Editing a minibinder against a gammaproteobacterial Fe-S protein

Target: MSLFKPVKTPCVGICSTGIGDSVCRGCKRFAHEVIDWNAYTHEQRLIIAQRLETFLAQIVQNRVKVVDEKLLLAQIKHQQIQFKPEQNPYCWVFDLLRAGASQIDDLGDYGLALQPGWTQVPLSTIRDAIDKDFYALSCAYYERYISPVFVTPDMLDTKD

Starting binder, 64 residues: MSREEKIKVIEYIKKNEPDLYLALKRRLEKLGVKGEPSAEQLIRILEENSPKVAKQILKIVKAQ

The predicted pose of the binder on its target:
């Protein structure tokens, strides 16, 4: 039996790297990762998927607490929400909010609670804030650690 | 950086900063390097483009 699972393409409908963005607004991959995706090995795709998962889970956790993971999982399956079971449960929270934030009356039914400071904020606003922060974090990481690798053209040709 | 230090820094990046490693490889591929780049090639790009990152990682590697 196969011991590995394919890494799905993370793009979720809007990829802005084709219009000049260094980070896709939809999937949050870096532009070179989008271009190179089909040529990557499985392990290389896992590297990118792991970064996206780690960033998203951190950002969701700042606003939402998973108080009963078993209830969350059961309710996501019951509502037939698209999610990746192998991911951090905080990523499932974002999948839930994208699928129907305006249709959720009580996060407690999903084993969730809002962190302090967020209890008076509509869930659709929290969803949009998570997406905005995910983009902002991805852009900040790109600018600090990744962009410098590409900014200076051909330094090897100009230095002896 | 000695040859041994260059190898240790790149091994650290492969293990602990793998998306940085992918970016370094991509840059070298655009510069015409085919196949797996050497530690020397990767370090040259890192030091020229991100010297503070190179110094931070060297400190971490030396402390090990």
């Amino acid at each position: 039996m196969s011991l590995f699972k394919p890494v799905k393409t993370p793009c979720v409908g809007i990829c802005s790297t084709g219009i000049g963005d260094s980070v896709c607004r939809g999937c949050k991959r870096f532009a070179h990762e989008v271009i190179d995706w089909n040529a990557y090995t499985h392990e290389q795709r896992l590297i990118i998927a792991q970064r996206l998962e780690t960033f998203l889970a951190q950002i969701v956790q700042n606003r939402v607490k998973v108080v009963d993971e078993k209830l969350l999982l059961a309710q996501i399956k019951h509502q037939q929400i698209q999610f990746k079971p192998e991911q951090n449960p905080y990523c499932w929270v974002f999948d839930l909010l994208r699928a129907g934030a305006s249709q959720i009356d009580d996060l407690g039914d999903y084993g969730l609670a809002l962190q302090p400071g967020w209890t008076q904020v509509p869930l659709s606003t929290i969803r949009d804030a998570i997406d905005k922060d995910f983009y902002a974090l991805s852009c900040a990481y790109y600018e600090r650690y990744i962009s410098p690798v590409f900014v200076t053209p051909d330094m090897l040709d100009t230095k002896d | 950086m000695s040859r041994e230090e260059k190898i240790k820094v790149i091994e650290y990046i492969k293990k602990n900063e793998p998306d940085l490693y992918l970016a370094l490889k991509r840059r070298l591929e655009k510069l015409g390097v085919k196949g797996e780049p050497s530690a020397e090639q990767l370090i040259r790009i890192l030091e020229e483009n991100s010297p503070k990152v190179a110094k931070q990682i060297l400190k971490i590697v030396k402390a090990q």

The site had two mostly helical parts. One ran from target His32 to Arg51 and included Asp36, Gln44 and Ile47. The other ran from Tyr141 to Pro153, with a greasy stretch around Val149 and Phe150. The binder met them mainly with its second helix, helped by Asn49 on the third and Val53 on the fourth. All structures and binding outcomes here were computed, and none was measured.

Each mutant was made from the best design so far, the incumbent. Edits always refer to binder residues.

1. For the Leu24Lys and Ile45Val mutant, predicted binding deteriorated sharply, and no reliable pose emerged. Leu24 had packed against target Val149, which Ile45 only grazed. A charge beside that nonpolar side chain may have been costly, but the edits were not separated.

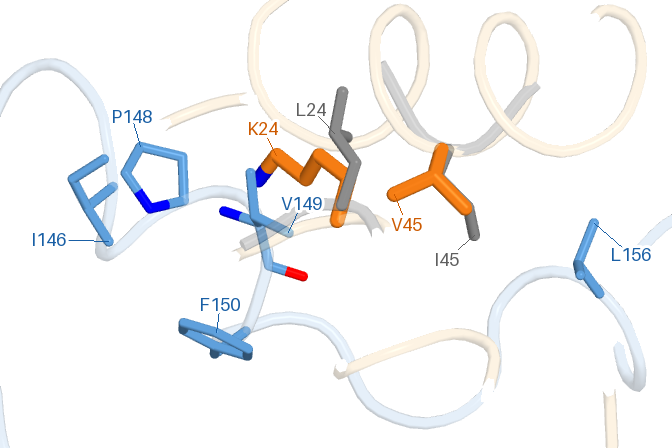
Leu24Lys and Ile45Val overlaid on the earlier pose near target Val149 and Phe150, with old side chains gray, new ones orange and target residues blue. In every panel, a dashed line is a polar contact in that particular model; only those that persist from model to model count as bonds in the text.

2. For Arg26Ile, predicted affinity rose, making this the incumbent. Arg26 had formed a salt bridge with target Asp36 and packed against His32, Asp36 and Phe150. Isoleucine kept only Phe150, a natural hydrophobic partner. Contacts were also lost elsewhere, so the gain was not readily explained.

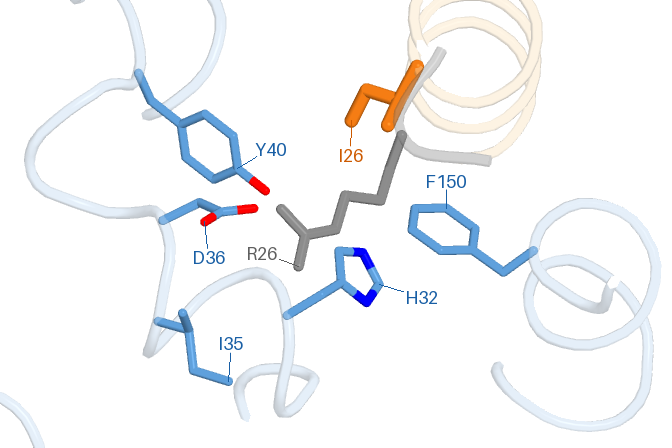
Arg26Ile with target His32, Asp36 and Phe150.

3. According to the model, Ala23Thr with Arg27Met greatly decreased binding, leaving no trustworthy pose. Ala23 had sat against target Ile146 and Phe150, while Arg27 hydrogen-bonded to the backbone of Val149 and Val151. Threonine might have crowded the first spot, and methionine's side chain could not supply those bonds.

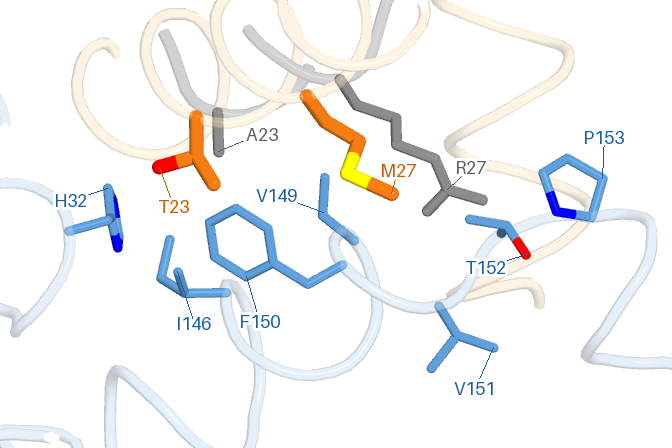
Arg27Met and Ala23Thr with target Ile146, Val149, Phe150 and Val151.

4. With Leu20Arg, Ile26Leu and Arg27Lys included, the binder was predicted to underperform the incumbent badly, with no dependable pose. Leu20 had rested on target Tyr145, and Ile26 on Phe150. A new charge, a reshaped hydrophobe or the loss of arginine's forked hydrogen-bond donor could each have contributed.

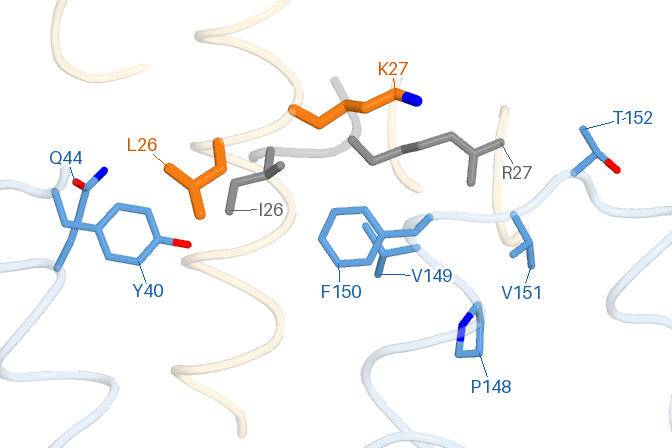
Arg27Lys and Ile26Leu with target Val149, Phe150 and Val151.

5. The thing to know about Leu22Asp was that it severely weakened the predicted interaction. Leu22 had packed against target Gln44, and with aspartate the model could not place the binder with confidence. A short, charged side chain presumably made a poor substitute for that nonpolar surface.

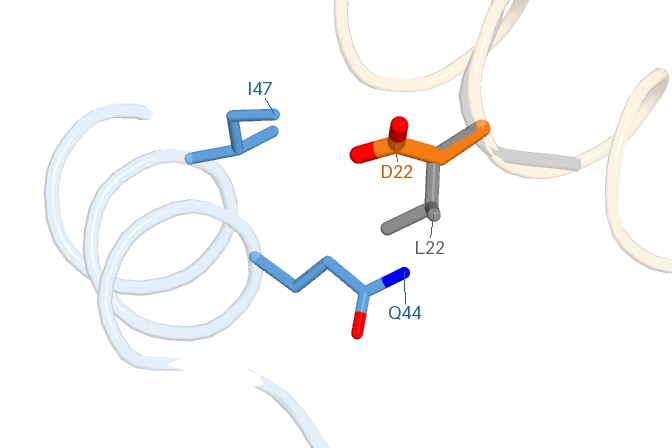
Leu22Asp overlaid on the earlier pose beside target Gln44 and Ile47.

6. The binder was changed by Asp19Ser and Val53Ile. Predicted binding was enhanced, and both edits were carried forward. Asp19 had formed a salt bridge with target Arg51 but lay near the like-charged Glu33. Serine hydrogen-bonded to Arg51 without that repulsion. Ile53 kept valine's contact with target Tyr145 and also reached Arg144. Either edit could have been responsible.

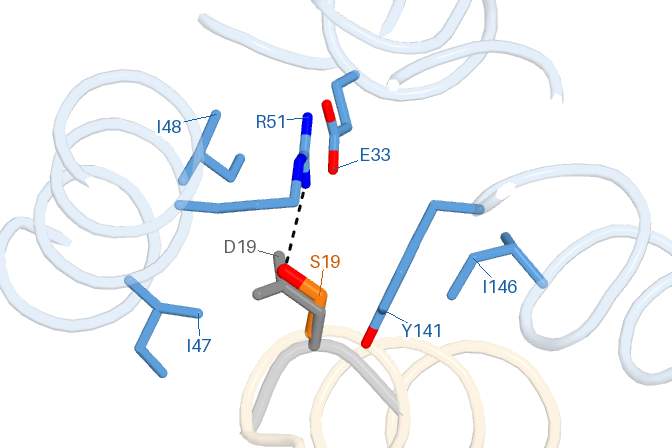
Asp19Ser with target Glu33, Arg51 and Tyr141.

7. For the Glu17Asp, Ala23Arg and Arg27Leu mutant, modelled binding deteriorated steeply, and the pose became uncertain. Glu17 had hydrogen-bonded to target Tyr141, and Ala23 had nestled against Ile146, Val149 and Phe150. Arginine seemed a poor fit for that greasy spot, though leucine also removed the donor at 27.

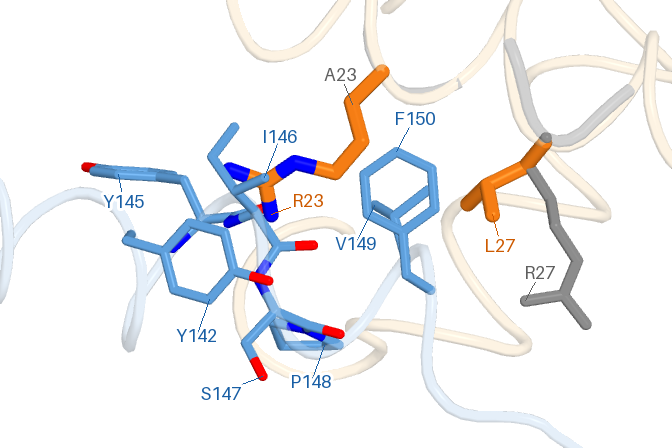
Ala23Arg and Arg27Leu overlaid on the earlier pose near target Ile146, Val149 and Phe150.

8. For Ile26Arg, Arg27Gln and Ala54Leu together, computed affinity rose, and all three entered the incumbent. Arg26 recovered its salt bridge to target Asp36. Gln27 gave up arginine's backbone bonds but packed on target Val149 and Phe150, while binder Asn49 gained a bond to the Val149 backbone. Position 54 had no consistent target contact before or after. Since isoleucine had earlier beaten arginine at 26, the preference there may have depended on the other edits.

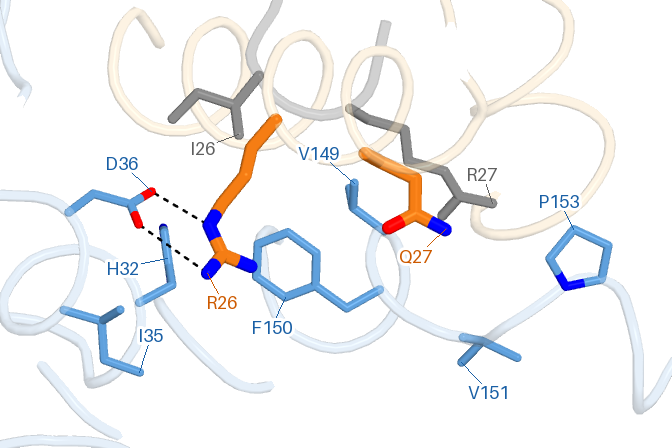
Arg27Gln and Ile26Arg with target His32, Asp36, Val149 and Phe150.

9. According to the model, Leu24Val decreased binding. Valine still touched target Val149, but binder Ile53 lost its contact with target Arg144. The shorter, branched side chain, which is also less comfortable in a helix, may have altered how the binder sat.

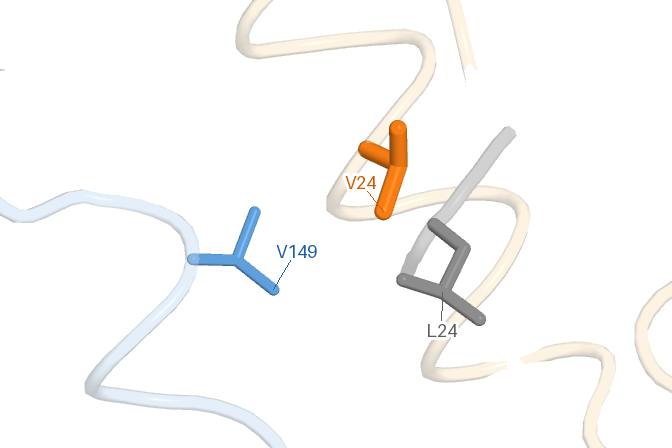
Leu24Val against target Val149.

10. With Leu24Val and Glu48Lys included, the binder was expected to trail the incumbent. Glu48 had made no lasting target contact, and lysine merely brushed target Asp154. Val24 stayed on target Val149 and the Ile53 contact with Arg144 vanished again, suggesting that valine's penalty had simply persisted.

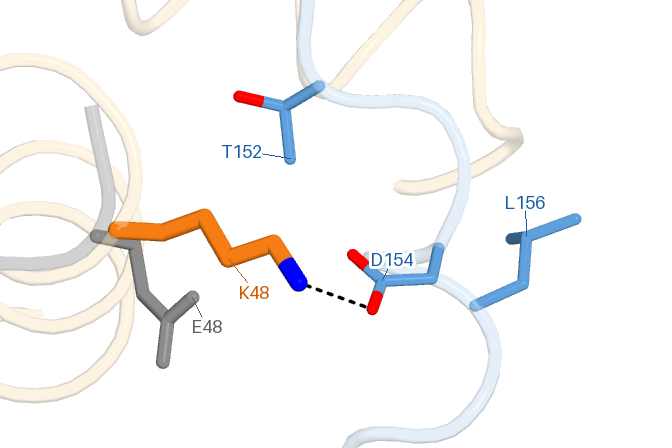
Glu48Lys near target Thr152, Asp154 and Leu156.

11. Leu22Ile, Arg26Gly and Gln27Met together weakened the predicted interaction. Ile22 kept leucine's contacts with target Gln44, Ile47 and Ile48 and added Tyr40. Glycine, however, gave up everything Arg26 had touched, and Met27 held target Val149 but not Phe150. Stripping side chains away from Phe150 and Asp36 was a plausible cause.

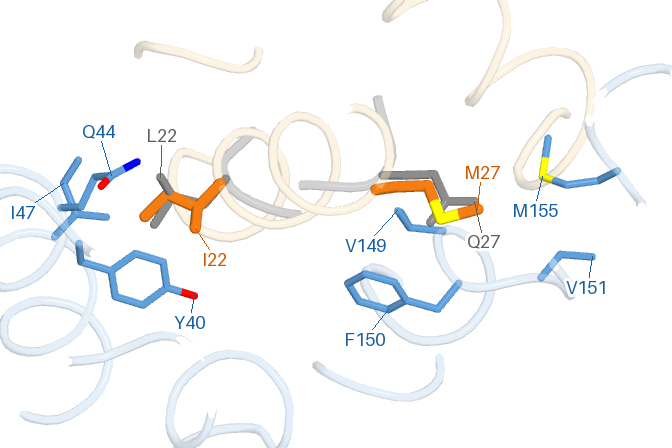
Leu22Ile and Gln27Met with target Tyr40, Gln44, Ile47, Val149 and Phe150.

12. The binder was changed by Glu17Asp, Gln27His and Ile45Val. What followed was a large impairment in predicted binding. All three positions kept their target partners: Tyr141 for 17, Val149 and Phe150 for 27, and a glancing Val149 contact for 45. Elsewhere, Asn49 lost its bond to the target Pro148 backbone and Ile53 left Arg144. These modest losses did not clearly explain so big a drop.

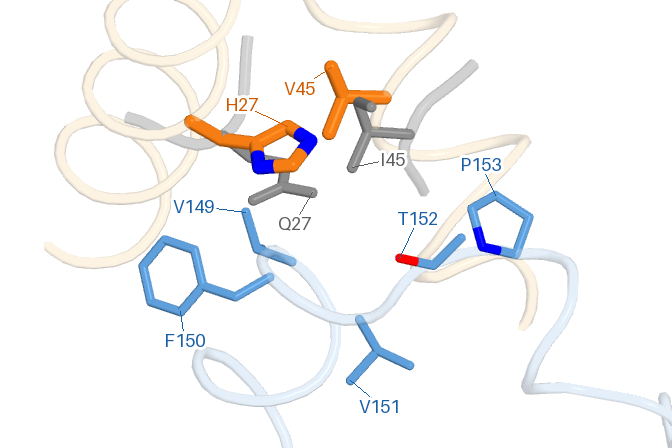
Gln27His and Ile45Val with target Val149 and Phe150.

13. For the Ile45Leu and Asn49Asp mutant, predicted binding deteriorated. Position 45 remained marginal to the interface. Asn49 had hydrogen-bonded to the backbone of target Pro148, Val149 and Val151, and aspartate lost all of those bonds. Lacking the amide NH2, it could not donate to backbone carbonyls, which made it the likelier cause.

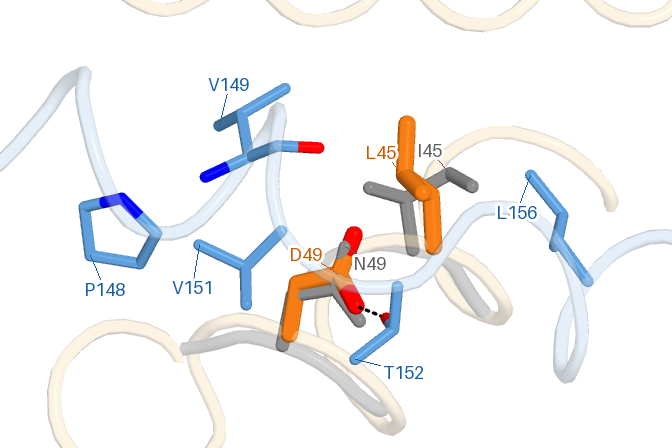
Asn49Asp and Ile45Leu with target Pro148, Val149, Val151 and Leu156.

14. For Glu48Lys alone, computed affinity stayed about level, and the incumbent was retained. Where glutamate had no regular partner, lysine just skimmed target Leu156. This position seemed indifferent to the charge reversal, which supported blaming valine in mutant 10.

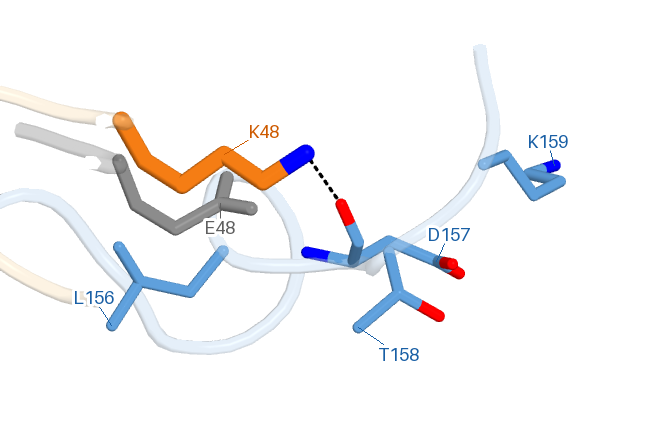
Glu48Lys near target Leu156 and Asp157.

15. According to the model, Ser19Gly with Leu22Met greatly decreased binding, and the binder moved. Position 19 traded its bond to target Arg51 for one from its own backbone to His32. Position 22 left target Gln44, Ile47 and Ile48 for Tyr40, and Arg26 stopped packing on His32 and Asp36. The two original side chains had probably helped hold the helix in register.

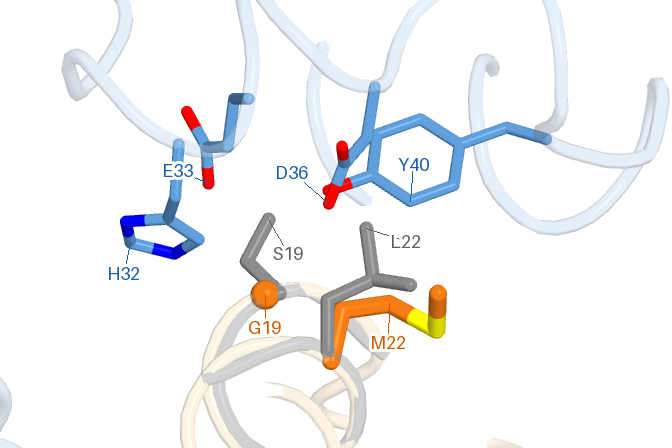
Leu22Met and Ser19Gly near target His32, Asp36 and Tyr40, with the old binder overlaid on the new pose.

16. With Leu20Gln and Ile53Tyr included, the binder was predicted to fall short of the incumbent. Leu20 had lightly touched target Tyr141, Tyr145, Ile146 and Val149, whereas glutamine hydrogen-bonded to the Tyr145 backbone. Tyr53 kept target Tyr145 but lost Arg144. The new bond apparently did not repay the lost packing or the cost of a polar group in greasy surroundings.

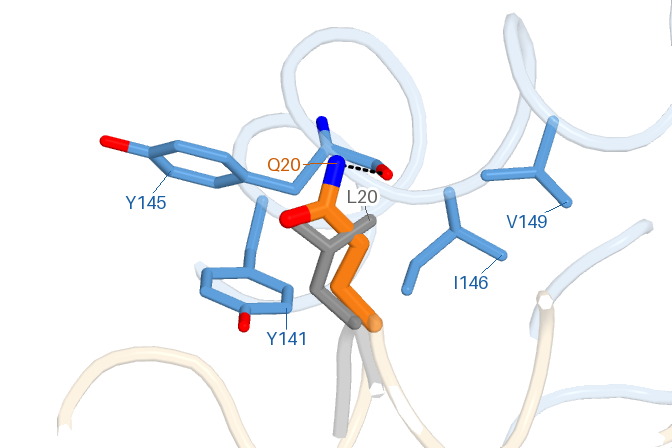
Leu20Gln with target Tyr141, Tyr145, Ile146 and Val149.

17. The thing to know about Ala23Val was that it weakened the modelled interaction. Valine kept alanine's contacts with target Ile146, Val149 and Phe150 and added His32. However, Arg26 came off target Phe150, and Asn49 lost its bonds to the Pro148 and Val149 backbone. The extra bulk probably acted as a wedge, consistent with the earlier mutants carrying threonine or arginine here.

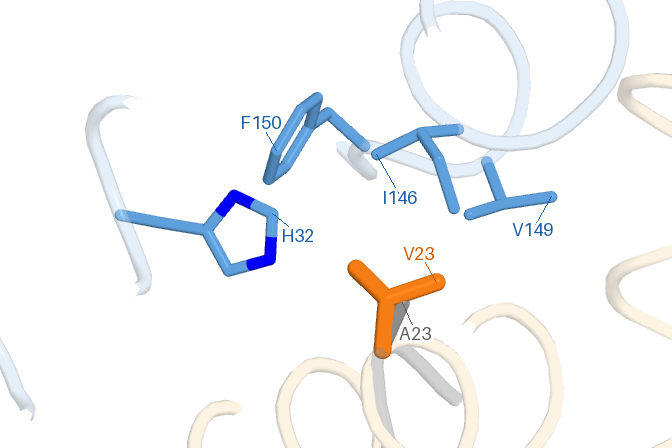
Ala23Val with target His32, Ile146, Val149 and Phe150.

18. The binder was changed by Leu20Phe. Predicted binding was heavily impaired. The ring packed on target Tyr145 and Val149, where leucine had made only light contact, but the pose shifted. Binder Ala23 and Leu24 lost target Val149, and Leu22 swapped Ile47 for Tyr40. Despite new contacts from the fourth helix, the ring seemed to have levered the second out of place.

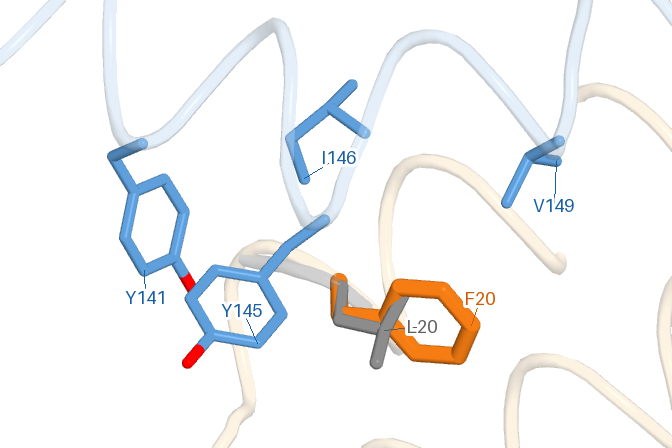
Leu20Phe with target Tyr141, Tyr145, Ile146 and Val149.

The best design overall was mutant 8, which differed from the start by Asp19Ser, Arg27Gln, Val53Ile and Ala54Leu. Its predicted binding was far better than the starting binder's, and its interface was modelled with confidence.

Final binder: MSREEKIKVIEYIKKNEPSLYLALKRQLEKLGVKGEPSAEQLIRILEENSPKILKQILKIVKAQ

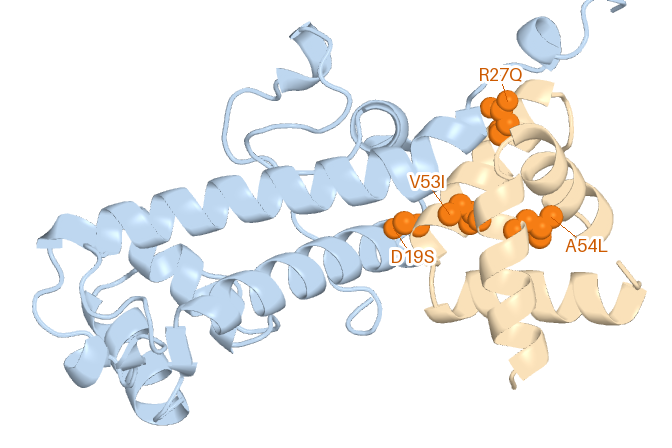
The final complex, with the target pale blue, the binder pale orange and side chains that differ from the start as orange spheres.

What the predictions favored was a second helix fitted closely to the target's nonpolar surface. That meant small alanine at 23 against target Ile146, Val149 and Phe150, with leucines at 20 near Tyr145, at 22 on Gln44, Ile47 and Ile48, and at 24 on Val149. Position 26 could be arginine or isoleucine depending on context, and both reached Phe150.

With less certainty, since these were changed only in combination, the predictions favored a hydrogen-bond donor like asparagine at 49 for the target backbone, neutral serine at 19 for Arg51, glutamine at 27 on Val149 and Phe150, and isoleucine at 53 on Arg144 and Tyr145. The clearest things to avoid were extra bulk at 20 or 23, a negative charge at 22 and valine at 24. A new contact was seldom worth having if it displaced the ones around it.